# Editing a nanobody against a DUF2924 protein

The target is a DUF2924 domain-containing protein from Alphaproteobacteria.

Target sequence: MTELRTIEIDFDVHKRIELARQSFAETPNTVLRRLLQIEGQAHATQVTPSGSRPWASKGVTLPHGTELRMEYNGRVHTGIIQNGAWMVEGDRYTSPSAAAGGVALTKDDKRTNLDGWKYWHIRRPEEAKWIAISSLRR

Starting nanobody, numbered sequentially along the chain: QLQLVESGGGLVQAGGSMRLSCAASRNIKDYSMGWHRQAPGKQRELVAKIVQTVRFYADSVKGRFTISRDNTKNTVYLQMNSLKVEDTAVYYCAAKSLRDYDDYWGQGTQVTVSS

Here is the predicted structure of the unmutated complex.
Amino acid sequence: MTELRTIEIDFDVHKRIELARQSFAETPNTVLRRLLQIEGQAHATQVTPSGSRPWASKGVTLPHGTELRMEYNGRVHTGIIQNGAWMVEGDRYTSPSAAAGGVALTKDDKRTNLDGWKYWHIRRPEEAKWIAISSLRR
Amino acid sequence: QLQLVESGGGLVQAGGSMRLSCAASRNIKDYSMGWHRQAPGKQRELVAKIVQTVRFYADSVKGRFTISRDNTKNTVYLQMNSLKVEDTAVYYCAAKSLRDYDDYWGQGTQVTVSS
């Protein structure tokens, strides 16, 4: 279990953290670990994707910052597109189906595979409403 | 049910800095938090958004504005640097639920940038 803590920092500290950030996908914790020379596993790996790339597959493009939501067996799972990846409940996935299979549980709390194109809804950064990801396919 | 109160606006000279705050009446962990602005005679536009740790900025403010959040204080901040007259607008805080369809808006705070 990785548990995060919150600290209050002033603007000058915040500015230095942001100036040291190497990519939009890098978390403040990862930046601080690098600046403080703390080795070992963190929330982010030492591989930090740079930029704010969209995710694209099968003719669908989801910008960086697109919000993700699916409901399965009465449970709601949420995530976000971050630099070309599906970031859902703390894990990184490359496809809607991988993300769905990574979080979906049957009523008996067992993992199951799902066609993520049938279940995920998305909300792009400047859009107000959730839409089914399947509606974006031709 | 979720109330949002903006503060920190006012008058600032071009090239200056200003910090806006948005205090939420309850936990904002499961919300997409954002700042929008509306200049006179223009449509409201997204300025910055933060979901978890992922940030999005409109092109017109990228590199000058920084959005951040403190979930323990239920507060979102917008640090605005290198302000331009064009940044003059009423700035609104918005909270959009990630778990349902509810959206909430603050009453807005005026930011005026003078030359």
């Amino acid at each position: 279990m990785t548990e995060l803590r919150t600290i209050e920092i002033d603007f000058d500290v915040h500015k230095r953290i942001e100036l040291a950030r190497q990519s939009f996908a890098e978390t403040p914790n990862t930046v601080l670990r690098r600046l403080l020379q703390i080795e070992g596993q963190a929330h982010a790996t030492q591989v930090t994707p740079s930029g704010s790339r969209p995710w694209a597959s099968k003719g669908v493009t989801l910008p960086h910052g697109t919000e993700l939501r699916m409901e399965y067996n009465g449970r709601v799972h949420t995530g976000i597109i971050q630099n070309g990846a599906w970031m859902v409940e703390g894990d990184r996935y490359t496809s809607p189906s991988a993300a769905a299979g990574g979080v979906a549980l049957t009523k008996d709390d067992k993992r199951t595979n799902l066609d993520g194109w049938k279940y995920w809804h998305i909300r792009r950064p400047e859009e107000a409403k959730w839409i089914a990801i399947s509606s974006l396919r031709r | 049910q979720l109330q949002l109160v903006e503060s920190g606006g006012g008058l600032v000279q071009a090239g200056g800095s200003m910090r806006l705050s948005c205090a939420a009446s309850r936990n904002i962990k499961d919300y997409s938090m954002g700042w929008h602005r509306q200049a006179p005679g223009k449509q409201r536009e997204l300025v910055a958004k933060i979901v978890q740790t992922v940030r999005f900025y409109a092109d017109s403010v990228k590199g000058r504005f920084t959005i951040s959040r403190d979930n323990t204080k239920n507060t979102v901040y917008l640090q605005m640097n290198s302000l331009k007259v064009e940044d003059t607008a009423v700035y609104y805080c918005a909270a959009k639920s990630l778990r349902d369809y509810d959206d909430y808006w603050g009453q807005g705070t005026q930011v005026t940038v003078s030359s």

All structures and binding changes here come from a computational model, and none is measured.

## Round 1

How would you describe the impact of the binder edits Ser32→Tyr + Lys49→Trp + Ser97→Gln?

Prediction: Strongly negative, most likely. In the starting binder, Ser32 hydrogen-bonds to target Glu67, Lys49 forms a salt bridge with that same glutamate, and the Ser97 backbone bonds to target Arg123. The variant cannot be placed reliably. Large rings may crowd Glu67, but no single edit can be blamed.

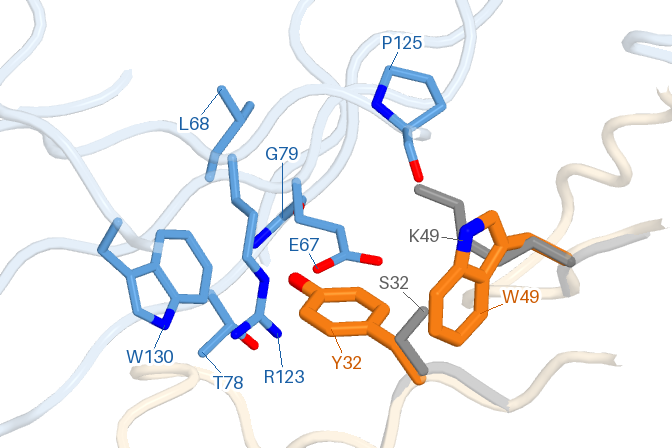
Lys49→Trp and Ser32→Tyr overlaid on the earlier pose, with old side chains gray, new ones orange and target residues, including Glu67 and Pro125, blue. Each close-up shows one of several predicted models, with close polar atoms joined by dashes; the description keeps to bonds found in a majority of the models.

## Round 2

How would you rate Arg55→Pro + Lys96→Ala as a modification to the binder?

Prediction: Very harmful, most likely. Before editing, Arg55 in CDR2 only grazes target His64, while Lys96 in CDR3 rests against target Arg123. Alanine would shorten that reach, but no dependable binding mode emerges to show which edit matters.

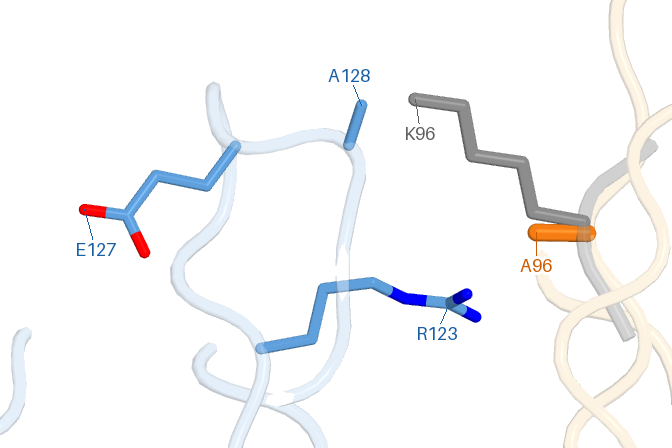
Lys96→Ala overlaid on the earlier pose, with target Arg123, Glu127 and Ala128.

## Round 3

Does Arg55→Pro alone improve or worsen binding?

Prediction: It worsens it greatly, leaving the binder's placement uncertain. Losing a faint contact with target His64 hardly explains this; proline may instead distort the backbone around CDR2. This edit could account for round 2 by itself, so the effect of Lys96→Ala stays unknown.

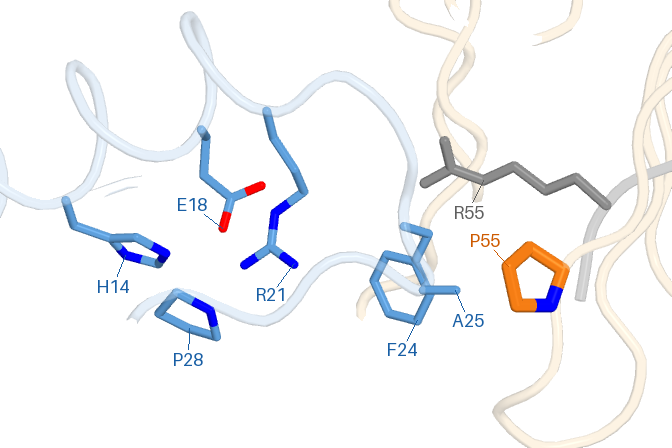
Arg55→Pro, shown with target His14, Glu18, Arg21 and Phe24.

## Round 4

Should Lys49→Glu + Gln52→Leu + Lys96→Asp be carried forward?

Prediction: No; the set seems to undermine binding severely, and no convincing complex forms. Binder Gln52 has no stable partner to lose. The other edits put acids where lysines meet target Glu67 and Arg123. Repulsion between binder Glu49 and target Glu67 is one plausible contributor.

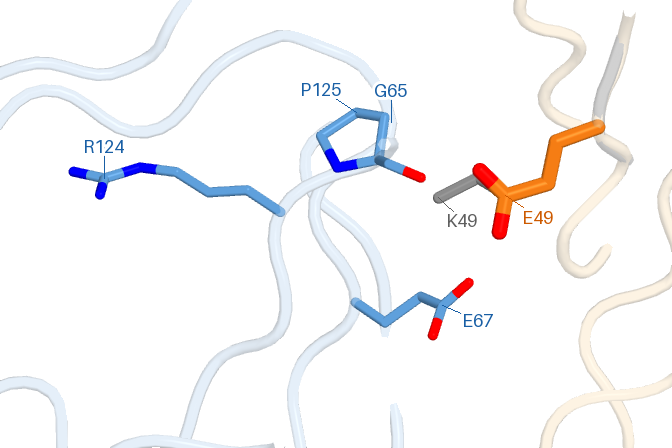
Lys49→Glu overlaid on the earlier pose, with target Gly65, Glu67 and Pro125.

## Round 5

Does Arg55→Asp + Leu98→Trp undermine what the best design so far does well?

Prediction: Yes, badly. Binder Leu98 lies against target Glu67 and Thr78, on strands that may lack room for tryptophan. The other edit reverses a charge near target His64. With no trustworthy structure for the variant, either could be responsible.

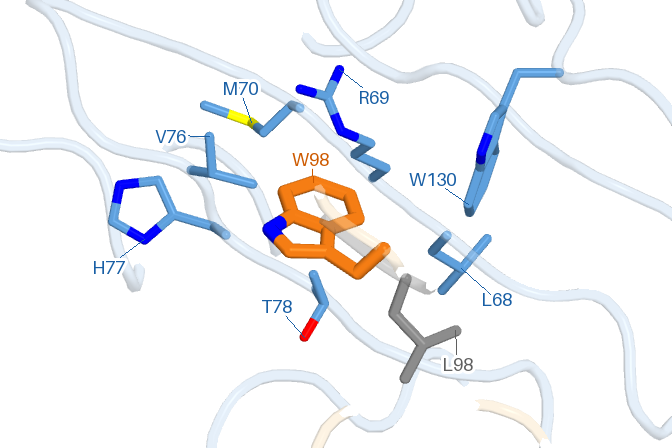
Leu98→Trp overlaid on the earlier pose, with target Arg69, Val76, Thr78 and Trp130.

## Round 6

With Val51→Phe + Arg55→Leu + Leu98→Asp, would the complex be more or less stable?

Prediction: Far less stable, with no settled orientation. Binder Val51 fits against target Glu67 and Ile80, where phenylalanine may be too large. Asp98 could also repel target Glu67, and replacing binder Arg55 may add to the cost.

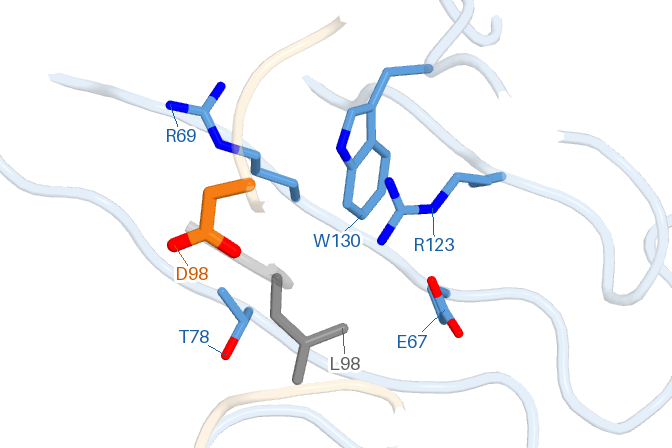
Leu98→Asp overlaid on the earlier pose, with target Glu67, Arg69 and Thr78.

## Round 7

How would you describe the impact of Ser32→Thr on binding?

Prediction: Strongly negative, most likely. Threonine retains the hydroxyl that serine offers target Glu67, yet the variant finds no reliable fit. Its extra methyl group may crowd the site or misdirect that hydroxyl. The starting nanobody remains the best design so far.

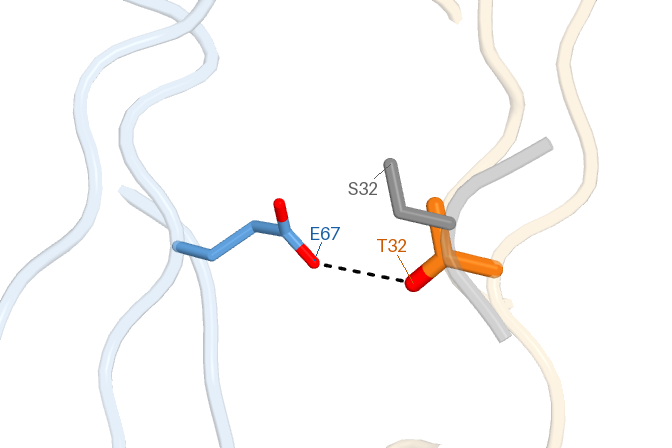
Ser32→Thr, shown with target Glu67.

## Round 8

How would you rate Asp100→Gly as a modification to the binder?

Prediction: Beneficial, most likely. Asp100 in CDR3 merely brushes target Arg69 and Trp130, whereas Gly100 hydrogen-bonds to Trp130 through its backbone. The binder shifts, and its Leu98 leaves target Thr78. Glycine's flexibility probably lets the loop adopt a more suitable shape. The edit is carried forward.

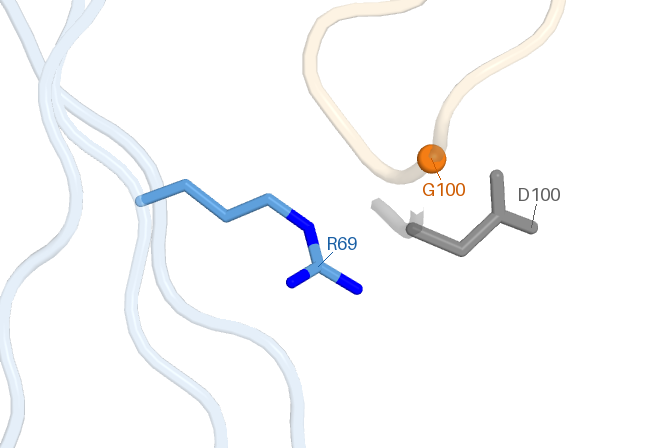
Asp100→Gly, shown with target Arg69.

## Round 9

Does Val54→Met + Phe56→Tyr + Tyr101→Leu improve or worsen binding?

Prediction: It worsens it greatly. On the target, His64, Ile80 and Gln82 cradle binder Val54, Pro125 meets binder Phe56, and Trp130 meets binder Tyr101. Reshaping all these patches may spoil the fit, though the variant's placement is too uncertain to say where.

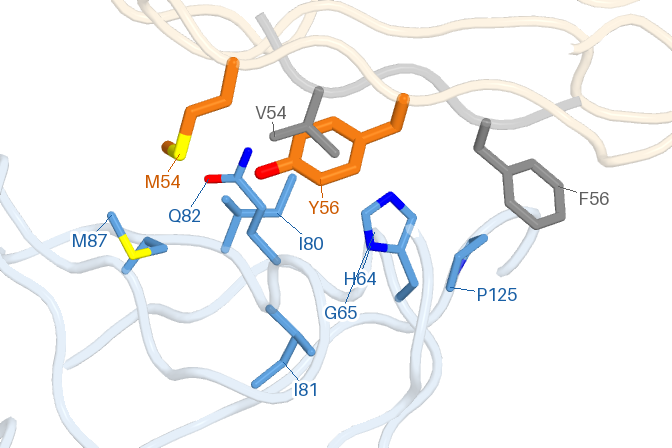
Val54→Met and Phe56→Tyr, shown with target His64, Ile80, Gln82 and Pro125.

## Round 10

Should Lys49→Arg + Tyr101→His be carried forward?

Prediction: Yes; the pair seems to boost binding. Like the lysine in the shifted pose, Arg49 touches target Pro125 and bonds to its backbone, but the salt bridge to target Glu67 disappears. His101 stays against target Trp130. Binder Lys96 gains a hydrogen bond to the target's Ala128 backbone and settles against target Arg123 despite their like charges. These gains may outweigh the lost bridge. Both edits join Gly100.

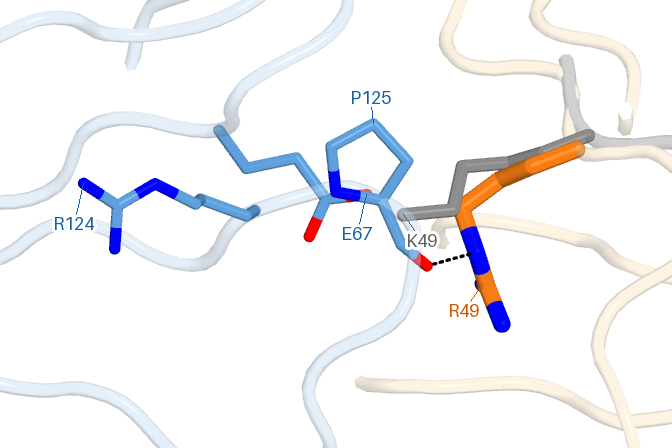
Lys49→Arg, shown with target Glu67, Arg124 and Pro125.

## Round 11

Does Gly100→Lys undermine what the best design so far does well?

Prediction: Yes, it does. The backbone hydrogen bond to target Trp130 dwindles to a glancing contact, and binder Lys96 loses its hold on target Ala128. Both aspartate and lysine trail glycine here, suggesting that small size or flexibility matters more than charge. Gly100 stays.

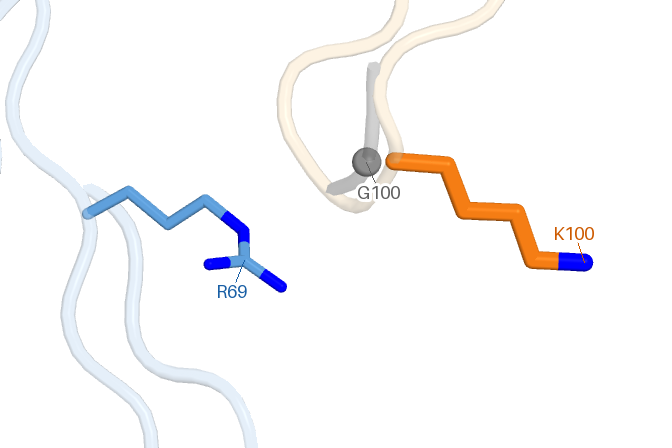
Gly100→Lys, shown with target Arg69.

## Round 12

With Phe56→Ile + Leu98→Asn + Arg99→Met, would the complex be more or less stable?

Prediction: Far less stable. Ile56 keeps target Pro125 and adds target His64 and Gly65, but Asn98 only skims target Glu67, where leucine sits snugly. Met99 loses arginine's hydrogen bond to the target's Val76 backbone, and binder Lys96 loses contacts with target Arg123 and Ala128. A loosened CDR3 is a plausible cause, and the set is dropped.

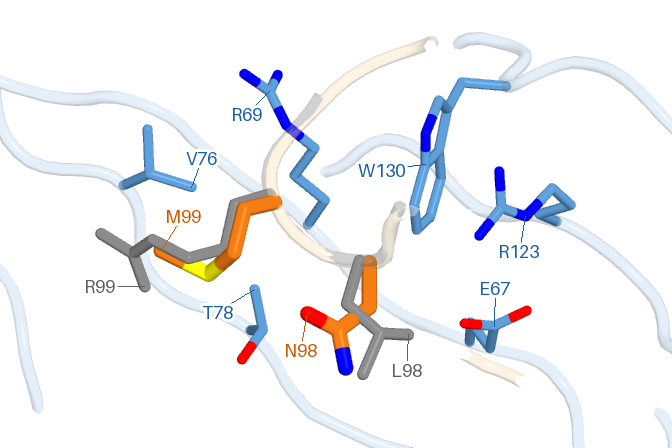
Leu98→Asn and Arg99→Met, shown with target Glu67, Arg69 and Val76.

## Round 13

How would you describe the impact of His101→Tyr on binding?

Prediction: Negligible, most likely. Tyrosine keeps the contact with target Trp130 and adds packing and a hydrogen bond with target Arg69; the contacts do not explain why this brings no gain. Since either ring serves, round 10's improvement probably comes from Arg49. His101 stays.

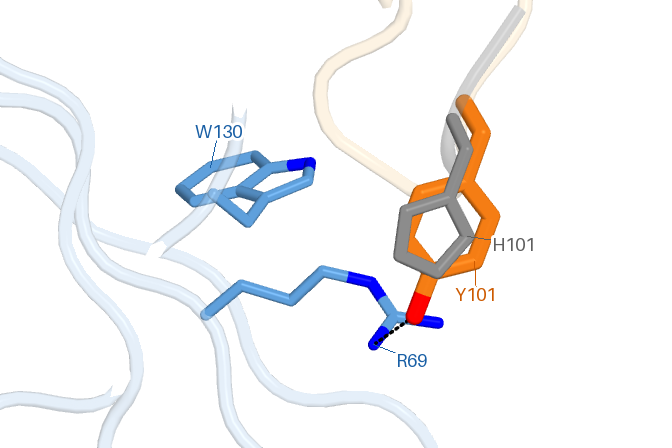
His101→Tyr, shown with target Arg69 and Trp130.

## Round 14

How would you rate Val51→Ile as a modification to the binder?

Prediction: Harmful, most likely. Both side chains meet target Glu67 and Ile80, but binder Lys96 switches its hydrogen bond from the backbone of target Ala128 to that of Glu127. The contacts offer no clear cause, though extra bulk may nudge the binder. Val51 stays.

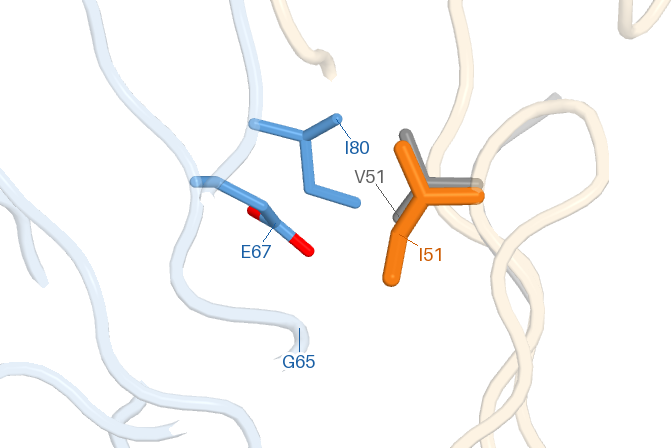
Val51→Ile, shown with target Gly65, Glu67 and Ile80.

## Round 15

Does Gln52→Phe + Phe56→Leu + His101→Tyr improve or worsen binding?

Prediction: It improves it. Phe52 covers target Gly79 and Ile80, where glutamine has no lasting contact. Leu56 reaches target Gly65 as well as Pro125, and Tyr101 again engages target Arg69. Binder Leu46 leaves Pro125, and binder Lys96 makes the same switch as in round 14, so that switch alone seems not to decide the outcome. As Tyr101 alone looks neutral, the new nonpolar contacts in CDR2 probably supply the gain, though neither is tested separately. All three edits are kept.

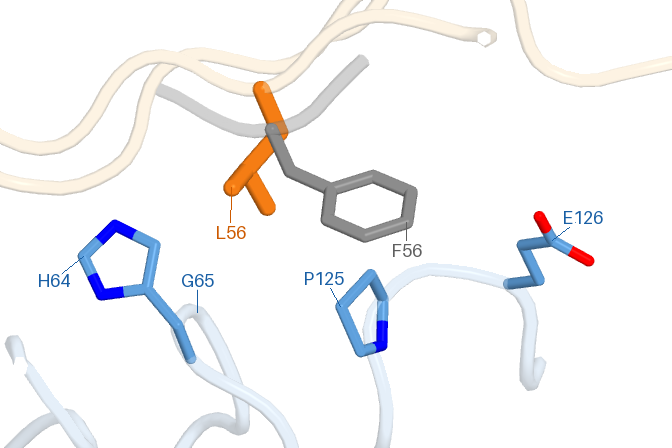
Phe56→Leu, shown with target His64, Gly65, Pro125 and Glu126.

## The resulting design

The best design overall comes from round 15 and is predicted to bind far better than the start. It carries Lys49→Arg + Gln52→Phe + Phe56→Leu + Asp100→Gly.

Final sequence: QLQLVESGGGLVQAGGSMRLSCAASRNIKDYSMGWHRQAPGKQRELVARIVFTVRLYADSVKGRFTISRDNTKNTVYLQMNSLKVEDTAVYYCAAKSLRGYDDYWGQGTQVTVSS

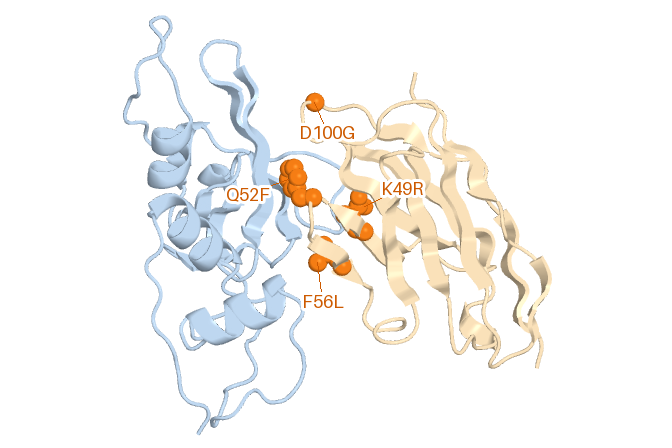
The whole final complex, with the target pale blue, the binder pale orange and side chains that differ from the start as orange spheres.

## What this target wants from a binder

Around target Glu67 and Ile80, the predictions favor compact binder residues, Ser32 and Val51, where even an added methyl group costs. The favored CDR2 combines nonpolar Phe52, Val54 and Leu56 with Arg49, which bonds to the target's Pro125 backbone.

In CDR3, the predictions favor Gly100 and either tyrosine or histidine at 101, both against target Trp130. They also retain binder Lys96 and Ser97 beside target Arg123, Leu98 against target Glu67, and Arg99 bonding to target Arg69 and Val76.

They argue against proline at binder position 55 and aspartate or lysine at 100. Tryptophan or an acid at 49 or 98 also looks risky, though that evidence comes only from combined edits.